# A minibinder against the molybdopterin synthase catalytic subunit

A methionine projects from a helix of the bacterial molybdopterin synthase catalytic subunit, offering a flexible, greasy side chain to a 68-residue minibinder. Every structure and binding effect described here comes from computation, not measurement.

Target sequence: MIAITDQPIDHARLTDRVRSTRAGAVCTFLGTTREVTGDRRTDHLDYEAYAGMAEKTLGDLEAEARERWALVDVAIEHRVGRVELGEISVVVAVSAPHRKQAFEACQWLMDTIKEVVPIWKKETWADGSEEWVHPGLDPTPDPPRVDRPTARPAGGVASGRRSGRLEG

Starting binder: MREIPASLFIVKYGIPYIRYDGKTYNLYFVEELSDPESGNIYVFDFETKEGVKLVQFDVDSDRVFLLN

Predicted structure:
């Protein structure tokens, strides 16, 4: 099950969805909003996505995970829009016959989601300043500081970067 | 309009880029075509010294096209 949502994520539902009599292990990861990043205090986050592309890429990552590990089921949900402190931004739930496959696949899925899925965030700090968070961004930027985002706000649109997992 | 290798369309840490003529460019959203018949199609632009280029990404097929 793959979803992009503008609603709070019910992680217990995702955890229950992947349960099976064929699975001896369930691993659920919750990405949550922490109060402090470096020396700065976060007020809230706003997540945006190319939702269709993000859903497609998440599906491709699930398929790859199932090829690499003997998994039973996978559920992934990512929130877009405003996320408050302590709220959940992403859930990755994995079931497998044994715990090693569940842990490894869950970690790999989460690490890879952060690298290749077209979901990004704006951080609003306690002092009221804002910035778009693009860790590891390395292109030669052309863009001026025009009010034309490199990405579209939430309610947008699609994925497809698993073909690029070869560092393409 | 010509198809280019999909590997030239790259997402890093949530942000799409294109490799073109040995350089990497930030992509700017232009439009999405998301109807039942066309499927999910994204159009971005990027600015080169020769002018603005348009790139199309076809989500369902993972195919990439230069439009000009």
């Amino acid at each position: 099950m793959i979803a992009i949502t503008d609603q709070p994520i019910d992680h217990a539902r995702l955890t229950d969805r992947v349960r099976s009599t064929r699975a001896g292990a369930v691993c659920t990861f919750l990405g949550t909003t922490r109060e402090v990043t470096g020396d700065r205090r976060t007020d809230h986050l706003d997540y945006e996505a190319y939702a269709g592309m993000a859903e497609k890429t998440l599906g491709d990552l699930e398929a790859e995970a199932r090829e690499r590990w003997a998994l039973v089921d996978v559920a992934i949900e990512h929130r877009v829009g405003r996320v408050e402190l302590g709220e959940i931004s992403v859930v990755v739930a994995v079931s497998a016959p044994h715990r090693k496959q569940a842990f490894e696949a869950c970690q790999w899925l989460m690490d890879t989601i952060k690298e290749v899925v077209p979901i990004w965030k704006k951080e609003t700090w306690a002092d009221g300043s804002e910035e778009w968070v693009h860790p590891g961004l390395d292109p030669t930027p052309d863009p001026p500081r025009v009010d034309r985002p490199t990405a579209r706000p939430a309610g947008g649109v699609a994925s497809g970067r698993r073909s690029g997992r070869l560092e393409g | 309009m010509r198809e280019i290798p999909a590997s030239l369309f790259i997402v890093k840490y949530g942000i799409p880029y294109i490799r073109y003529d040995g350089k990497t460019y930030n992509l700017y959203f232009v439009e999405e075509l998301s109807d039942p018949e066309s499927g999910n199609i994204y159009v971005f632009d990027f600015e080169t010294k020769e002018g603005v280029k348009l790139v199309q990404f076809d989500v369902d097929s993972d195919r990439v096209f230069l439009l000009n």

Each round applies one or more swaps to the incumbent, the best design so far. Swaps are always in the binder, and carry forward only when the variant becomes the incumbent.

## The first strand

Round 1 tries p.Val11Met, replacing a valine that rests against target Val116 and Pro118. Taken on its own, the swap is predicted to disfavor binding strongly. The binder can no longer be placed reliably, suggesting that this spot suits a compact side chain better than a long one.

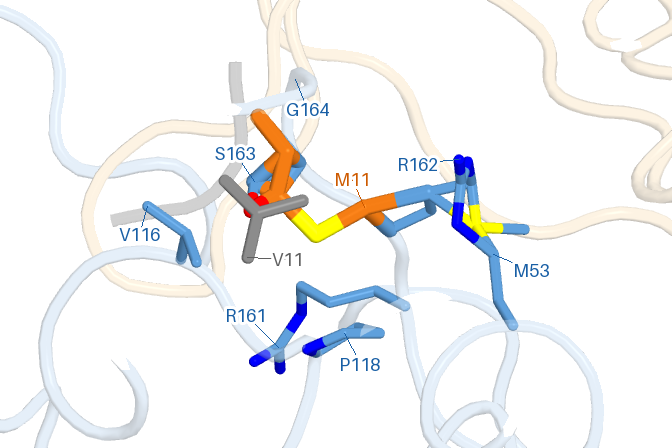
The p.Val11Met swap, old side chain gray and new orange, with target residues including Met53, Val116 and Pro118 in blue. Throughout, dashed lines are the polar contacts of just the one model drawn; the text follows the consensus of the predictions, so the two can differ.

Round 2 makes p.Phe9Asn, where the ring lies against target Met53. In summary, the prediction is a large setback. No dependable complex emerges, probably because a small polar amide cannot cover methionine as an aromatic face does.

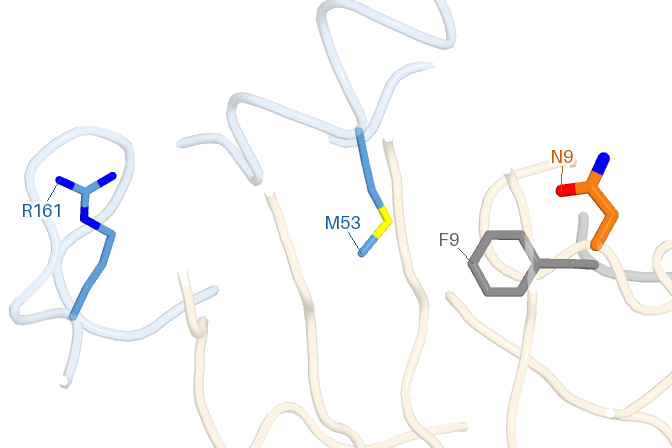
The p.Phe9Asn swap with target Met53 and Arg161.

Round 3 combines p.Ile10His + p.Val11Gln. Ile10 has no lasting target contact, while Val11 meets target Val116 and Pro118. The predicted effect on binding, judged against the incumbent, is a reduction. His10 also stays clear; Gln11 keeps Pro118, loses Val116 and hydrogen-bonds to target Thr57. The binder shifts, its Gly14 gaining hydrogen bonds to target Glu115 and His134. These may not repay the lost hydrophobic fit, though neither swap is isolated.

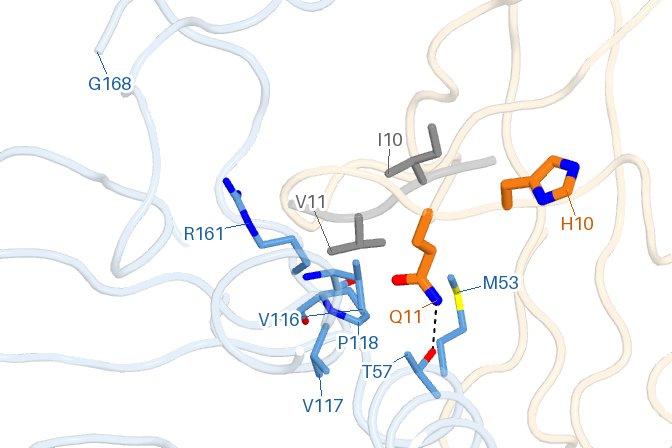
The p.Ile10His + p.Val11Gln pair with target Thr57, Val116 and Pro118.

## The loops at the interface

Round 4 brings p.Val59Gln to a loop residue leaning on target Lys56. The binder is now expected to bind much less readily. Its placement becomes uncertain; valine may suit the lysine's hydrocarbon stem better than polar glutamine does.

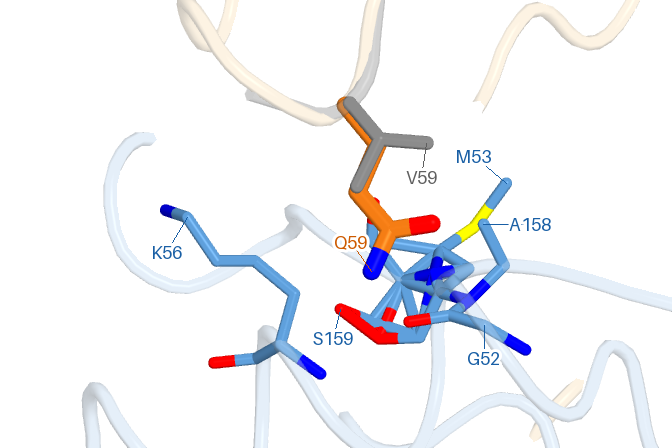
The p.Val59Gln variant laid onto the earlier pose, with target Met53 and Lys56.

Round 5 tests p.Tyr13Glu + p.Gly14Met. Tyr13 shares a backbone hydrogen bond with target Glu115 and lies against it, Pro135 and Gly136. Gly14 skims the target stretch from Lys114 to Trp120. The pair seems to hurt predicted binding badly, leaving no trustworthy arrangement. Charge repulsion from Glu115 or crowding at position 14 could each be responsible.

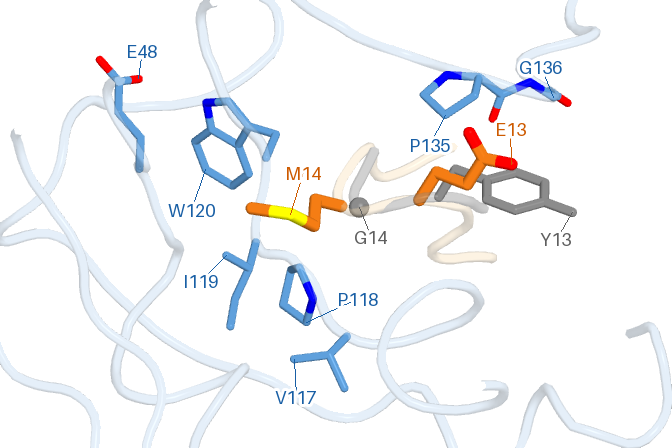
The p.Tyr13Glu + p.Gly14Met variant on the earlier pose, with target Pro118, Trp120 and Pro135.

Round 6 makes p.Gly14Tyr + p.Glu32Lys, changing the same glycine and a glutamate that grazes target Gly156 and Val157. Taken together, the swaps are predicted to disfavor binding strongly. The binder finds no clear seat. A ring may not fit where glycine runs so near the target, but the charge reversal could also contribute.

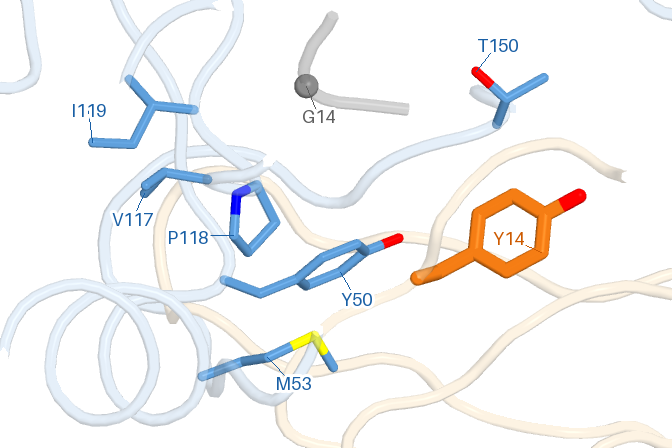
The p.Gly14Tyr swap on the earlier pose, with target Val117, Pro118 and Ile119.

## The sheet facing target Met53 and Thr150

Round 7 tries p.Phe57Thr at another ring touching target Met53. The computed result is a large setback, with no reliable complex. Threonine is probably too short to replace the ring's cover over the methionine.

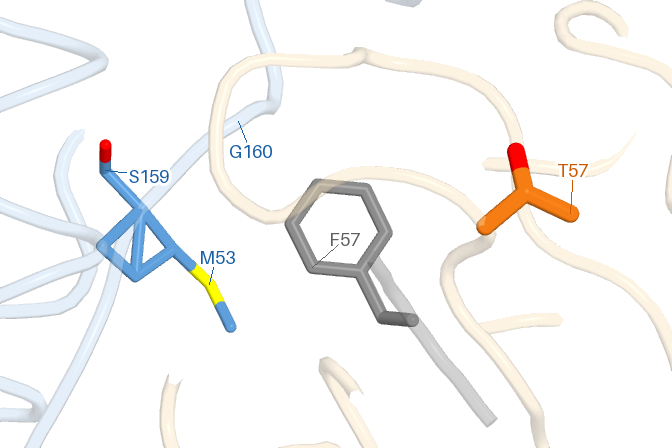
The p.Phe57Thr variant on the earlier pose, with target Met53, Ser159 and Gly160.

Round 8 makes p.Tyr28Glu, where tyrosine rests on target Thr150. Against the incumbent, the predicted effect on binding is about neutral, and the starting design stays. In a shifted pose, Glu28 forms a salt bridge with target Arg162, which may offset the missing ring.

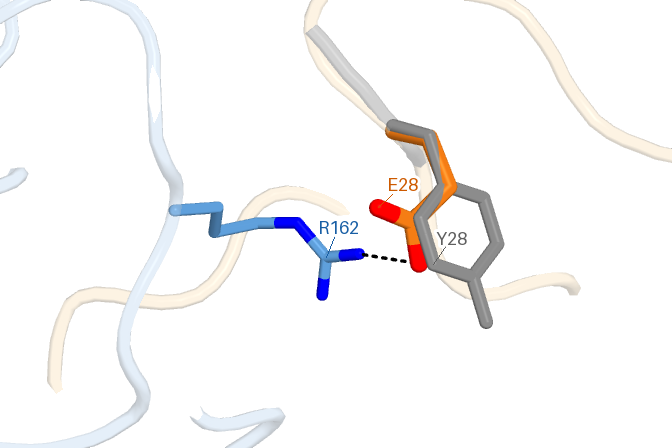
The p.Tyr28Glu swap with target Arg162, the old binder laid onto the new pose.

Round 9 combines p.Glu31Ser + p.Phe57Tyr. Glu31 has no stable target partner, and Phe57 touches target Met53. The binder is now predicted to bind more readily, and becomes the incumbent. As the pose shifts, Tyr57 keeps Met53 and Ser31 brushes target Gly164, Arg165 and Leu166. Keeping a ring probably preserves the methionine's cover, but the contacts do not reveal which swap helps.

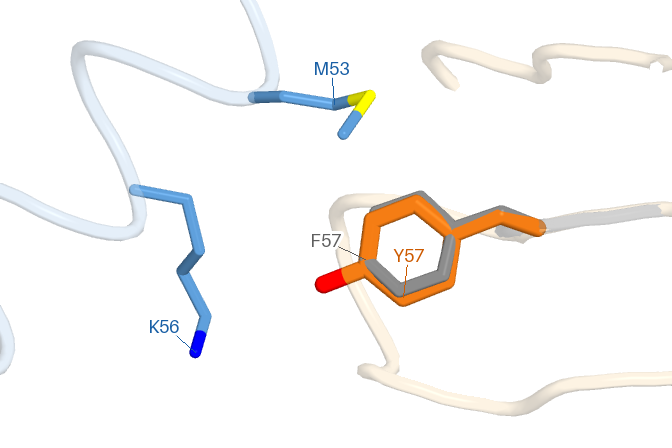
The p.Phe57Tyr swap with target Met53 and Lys56, the old binder laid onto the new pose.

Round 10 tests p.Tyr28Phe + p.Asp45Val, at residues that now lightly touch target Thr150 and Arg165, respectively. The pair seems to hurt modelled binding severely, and the binder's position becomes doubtful. Since position 28 earlier tolerated glutamate, losing the acid near an arginine is a plausible cause, though an unproven one.

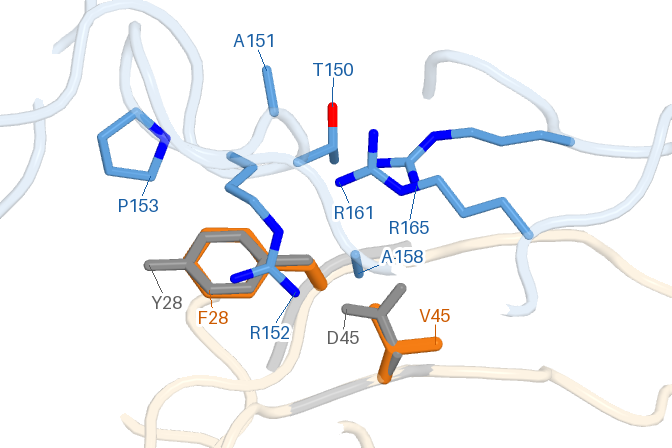
The p.Tyr28Phe + p.Asp45Val variant on the earlier pose, with target Thr150, Arg152 and Arg165.

## The backbone pairings and the rim

Round 11 makes p.Tyr13Met + p.Ser31Ala. Tyr13 holds its backbone bond to target Glu115 and contacts Leu137, while Ser31 grazes target Gly164 to Leu166. Together, the swaps appear to disfavor binding in the prediction. The pose shifts; Met13 keeps those contacts and adds target Gly136, while Ala31 has no regular partner. The contacts do not clearly explain the decline.

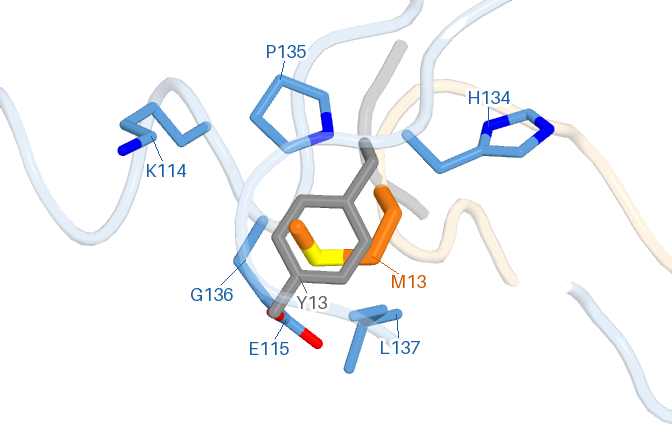
The p.Tyr13Met swap with target Glu115, Gly136 and Leu137.

Round 12 tries p.Asn26Gln at a residue just within reach of target Pro144. The prediction amounts to a neutral change, so the incumbent stays. The binder shifts and Gln26 makes no persistent contact, suggesting that the original touch matters little.

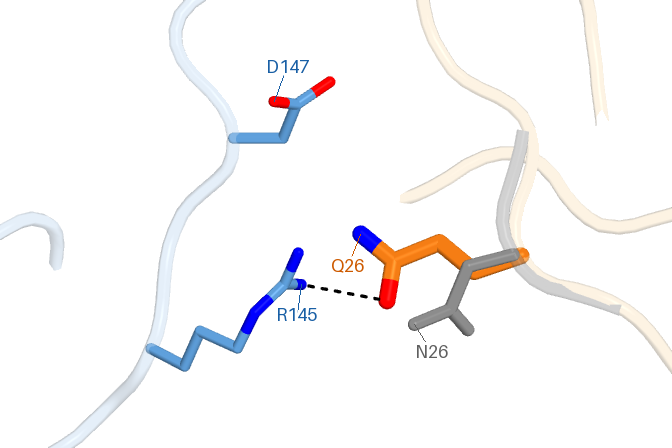
The p.Asn26Gln swap with target Arg145 and Asp147, the old binder laid onto the new pose.

Round 13 combines p.Lys12Phe + p.Phe29Val. Lys12 brushes target Glu115; Phe29 lies against target Tyr50 and shares a backbone hydrogen bond with Thr150. The computed effect on binding, judged against the incumbent, is a large reduction. No convincing placement remains. Losing either the ring beside Tyr50 or the positive charge near Glu115 could account for it.

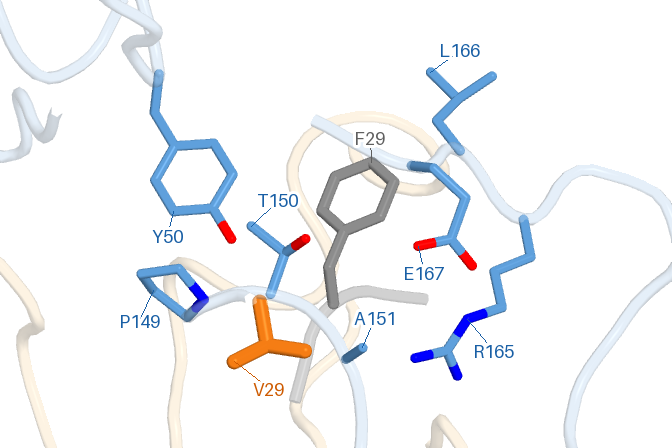
The p.Phe29Val swap on the earlier pose, with target Tyr50, Pro149 and Thr150.

## The first hairpin and its surroundings

Round 14 makes p.Ile10Phe, at a position without sustained target contact. The binder is now expected to bind more readily, and this variant becomes the incumbent. Phe10 has no steady partner either, but the pose shifts and binder Tyr13 regains target Gly136. The benefit may be indirect; the contacts leave its cause open.

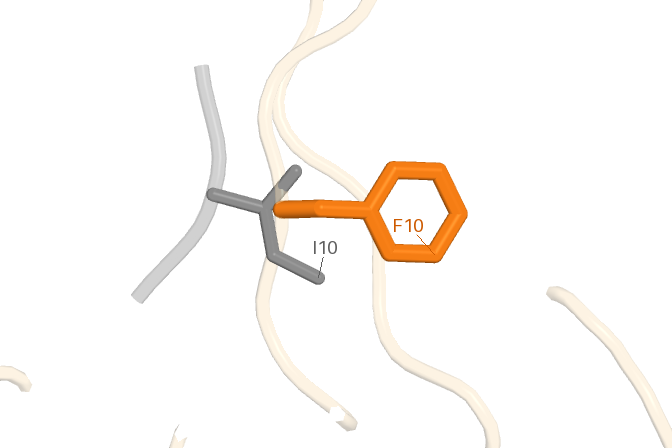
The p.Ile10Phe swap, with no target residue near enough to draw.

Round 15 tests p.Ile15Leu + p.Ser31Glu. In the incumbent, Ile15 touches target His134, and Ser31 has no lasting contact. The pair seems to help predicted binding greatly, and both swaps carry forward, restoring the original Glu31. Leu15 reaches target Trp120, His134 and Pro149, while Glu31 remains unengaged. In the shifted pose, binder Lys12 and Tyr17 gain target Leu137 as Tyr13 releases it and Gly136, and binder Tyr28 settles on target Thr150. Leucine branches farther from the backbone and may fit this recess better, although its contribution is not isolated.

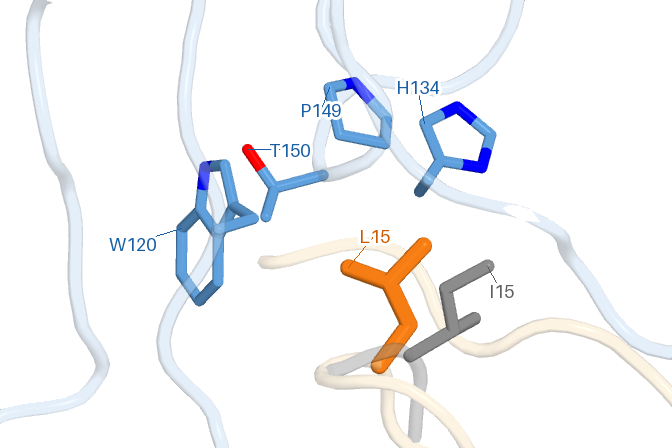
The p.Ile15Leu swap with target Trp120, His134 and Pro149, the old binder laid onto the new pose.

Round 16 combines p.Leu15Ile + p.Tyr28Gly. Leu15 occupies that recess, and Tyr28 now lies along target Thr150 to Pro153. Taken together, the swaps are predicted to disfavor binding strongly. Ile15 keeps only His134, Gly28 loses contact, and binder Phe29 loses its backbone bond to Thr150 as the pose moves. Both swaps may contribute, with flexible glycine perhaps loosening the strand in a way glutamate does not.

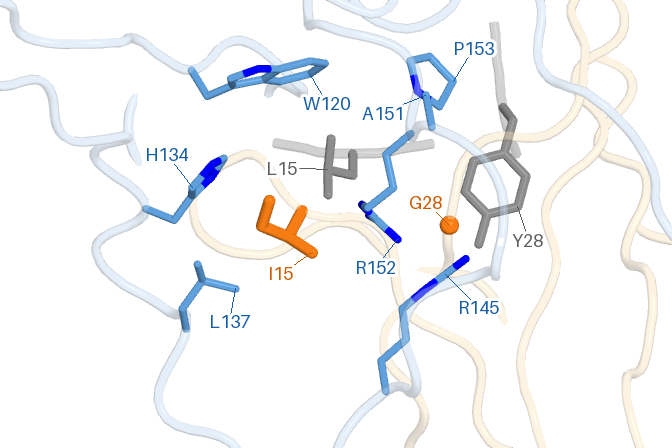
The p.Leu15Ile + p.Tyr28Gly pair with target Trp120, His134, Arg152 and Pro153.

Round 17 makes p.Tyr13Phe + p.Gly14Ser. Tyr13 bonds to the backbone of target Glu115 and touches Pro135, while Gly14 still skims the stretch from Lys114 to Trp120. The predicted outcome is a large setback, without a dependable complex. Even serine may crowd position 14, though the lost tyrosine hydroxyl cannot be excluded.

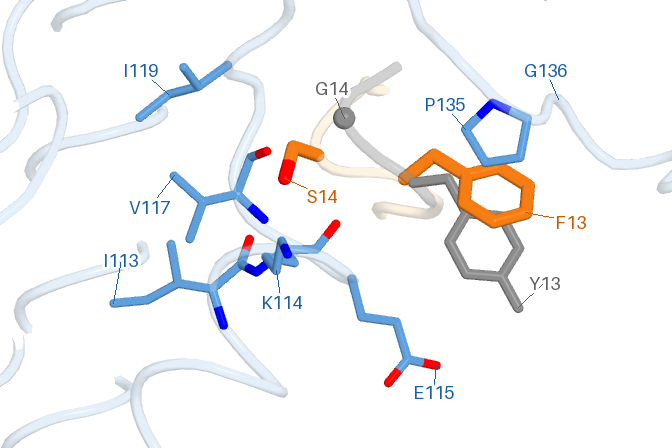
The p.Tyr13Phe + p.Gly14Ser variant on the earlier pose, with target Lys114, Glu115 and Pro135.

## The whole interface

The best design comes from round 15. It differs from the start by p.Ile10Phe + p.Ile15Leu + p.Phe57Tyr and is predicted to bind far better, with a confidently modelled interface.

Final binder: MREIPASLFFVKYGLPYIRYDGKTYNLYFVEELSDPESGNIYVFDFETKEGVKLVQYDVDSDRVFLLN

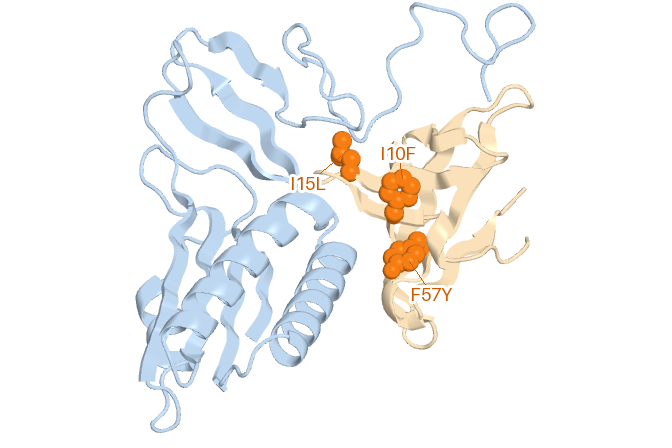
The final complex, target pale blue and binder pale orange, with side chains that differ from the start as orange spheres.

The predictions favor an aromatic enclosure for target Met53, built from binder Phe9, Tyr42, Phe44 and Tyr57, with Pro16 and Phe29 helping to cover target Tyr50. They prefer compact hydrophobic valines at binder positions 11 and 59, and phenylalanine at 10 despite its lack of direct contact. Leucine at 15, reaching target Trp120, His134 and Pro149, belongs to the most favored combination.

Around this core, the best model pairs the backbones of binder Tyr13 and Phe29 with target Glu115 and Thr150. Binder Lys12 forms a salt bridge with Glu115, as do binder Asp45 and Glu47 with target Arg152.

The predictions argue against small polar residues at binder positions 9 and 57, longer side chains at 11, and glutamine at 59. With less certainty, because the evidence comes from paired swaps, they also favor keeping Tyr13, Phe29 and Asp45, avoiding glycine at 28, and leaving Gly14 without a side chain.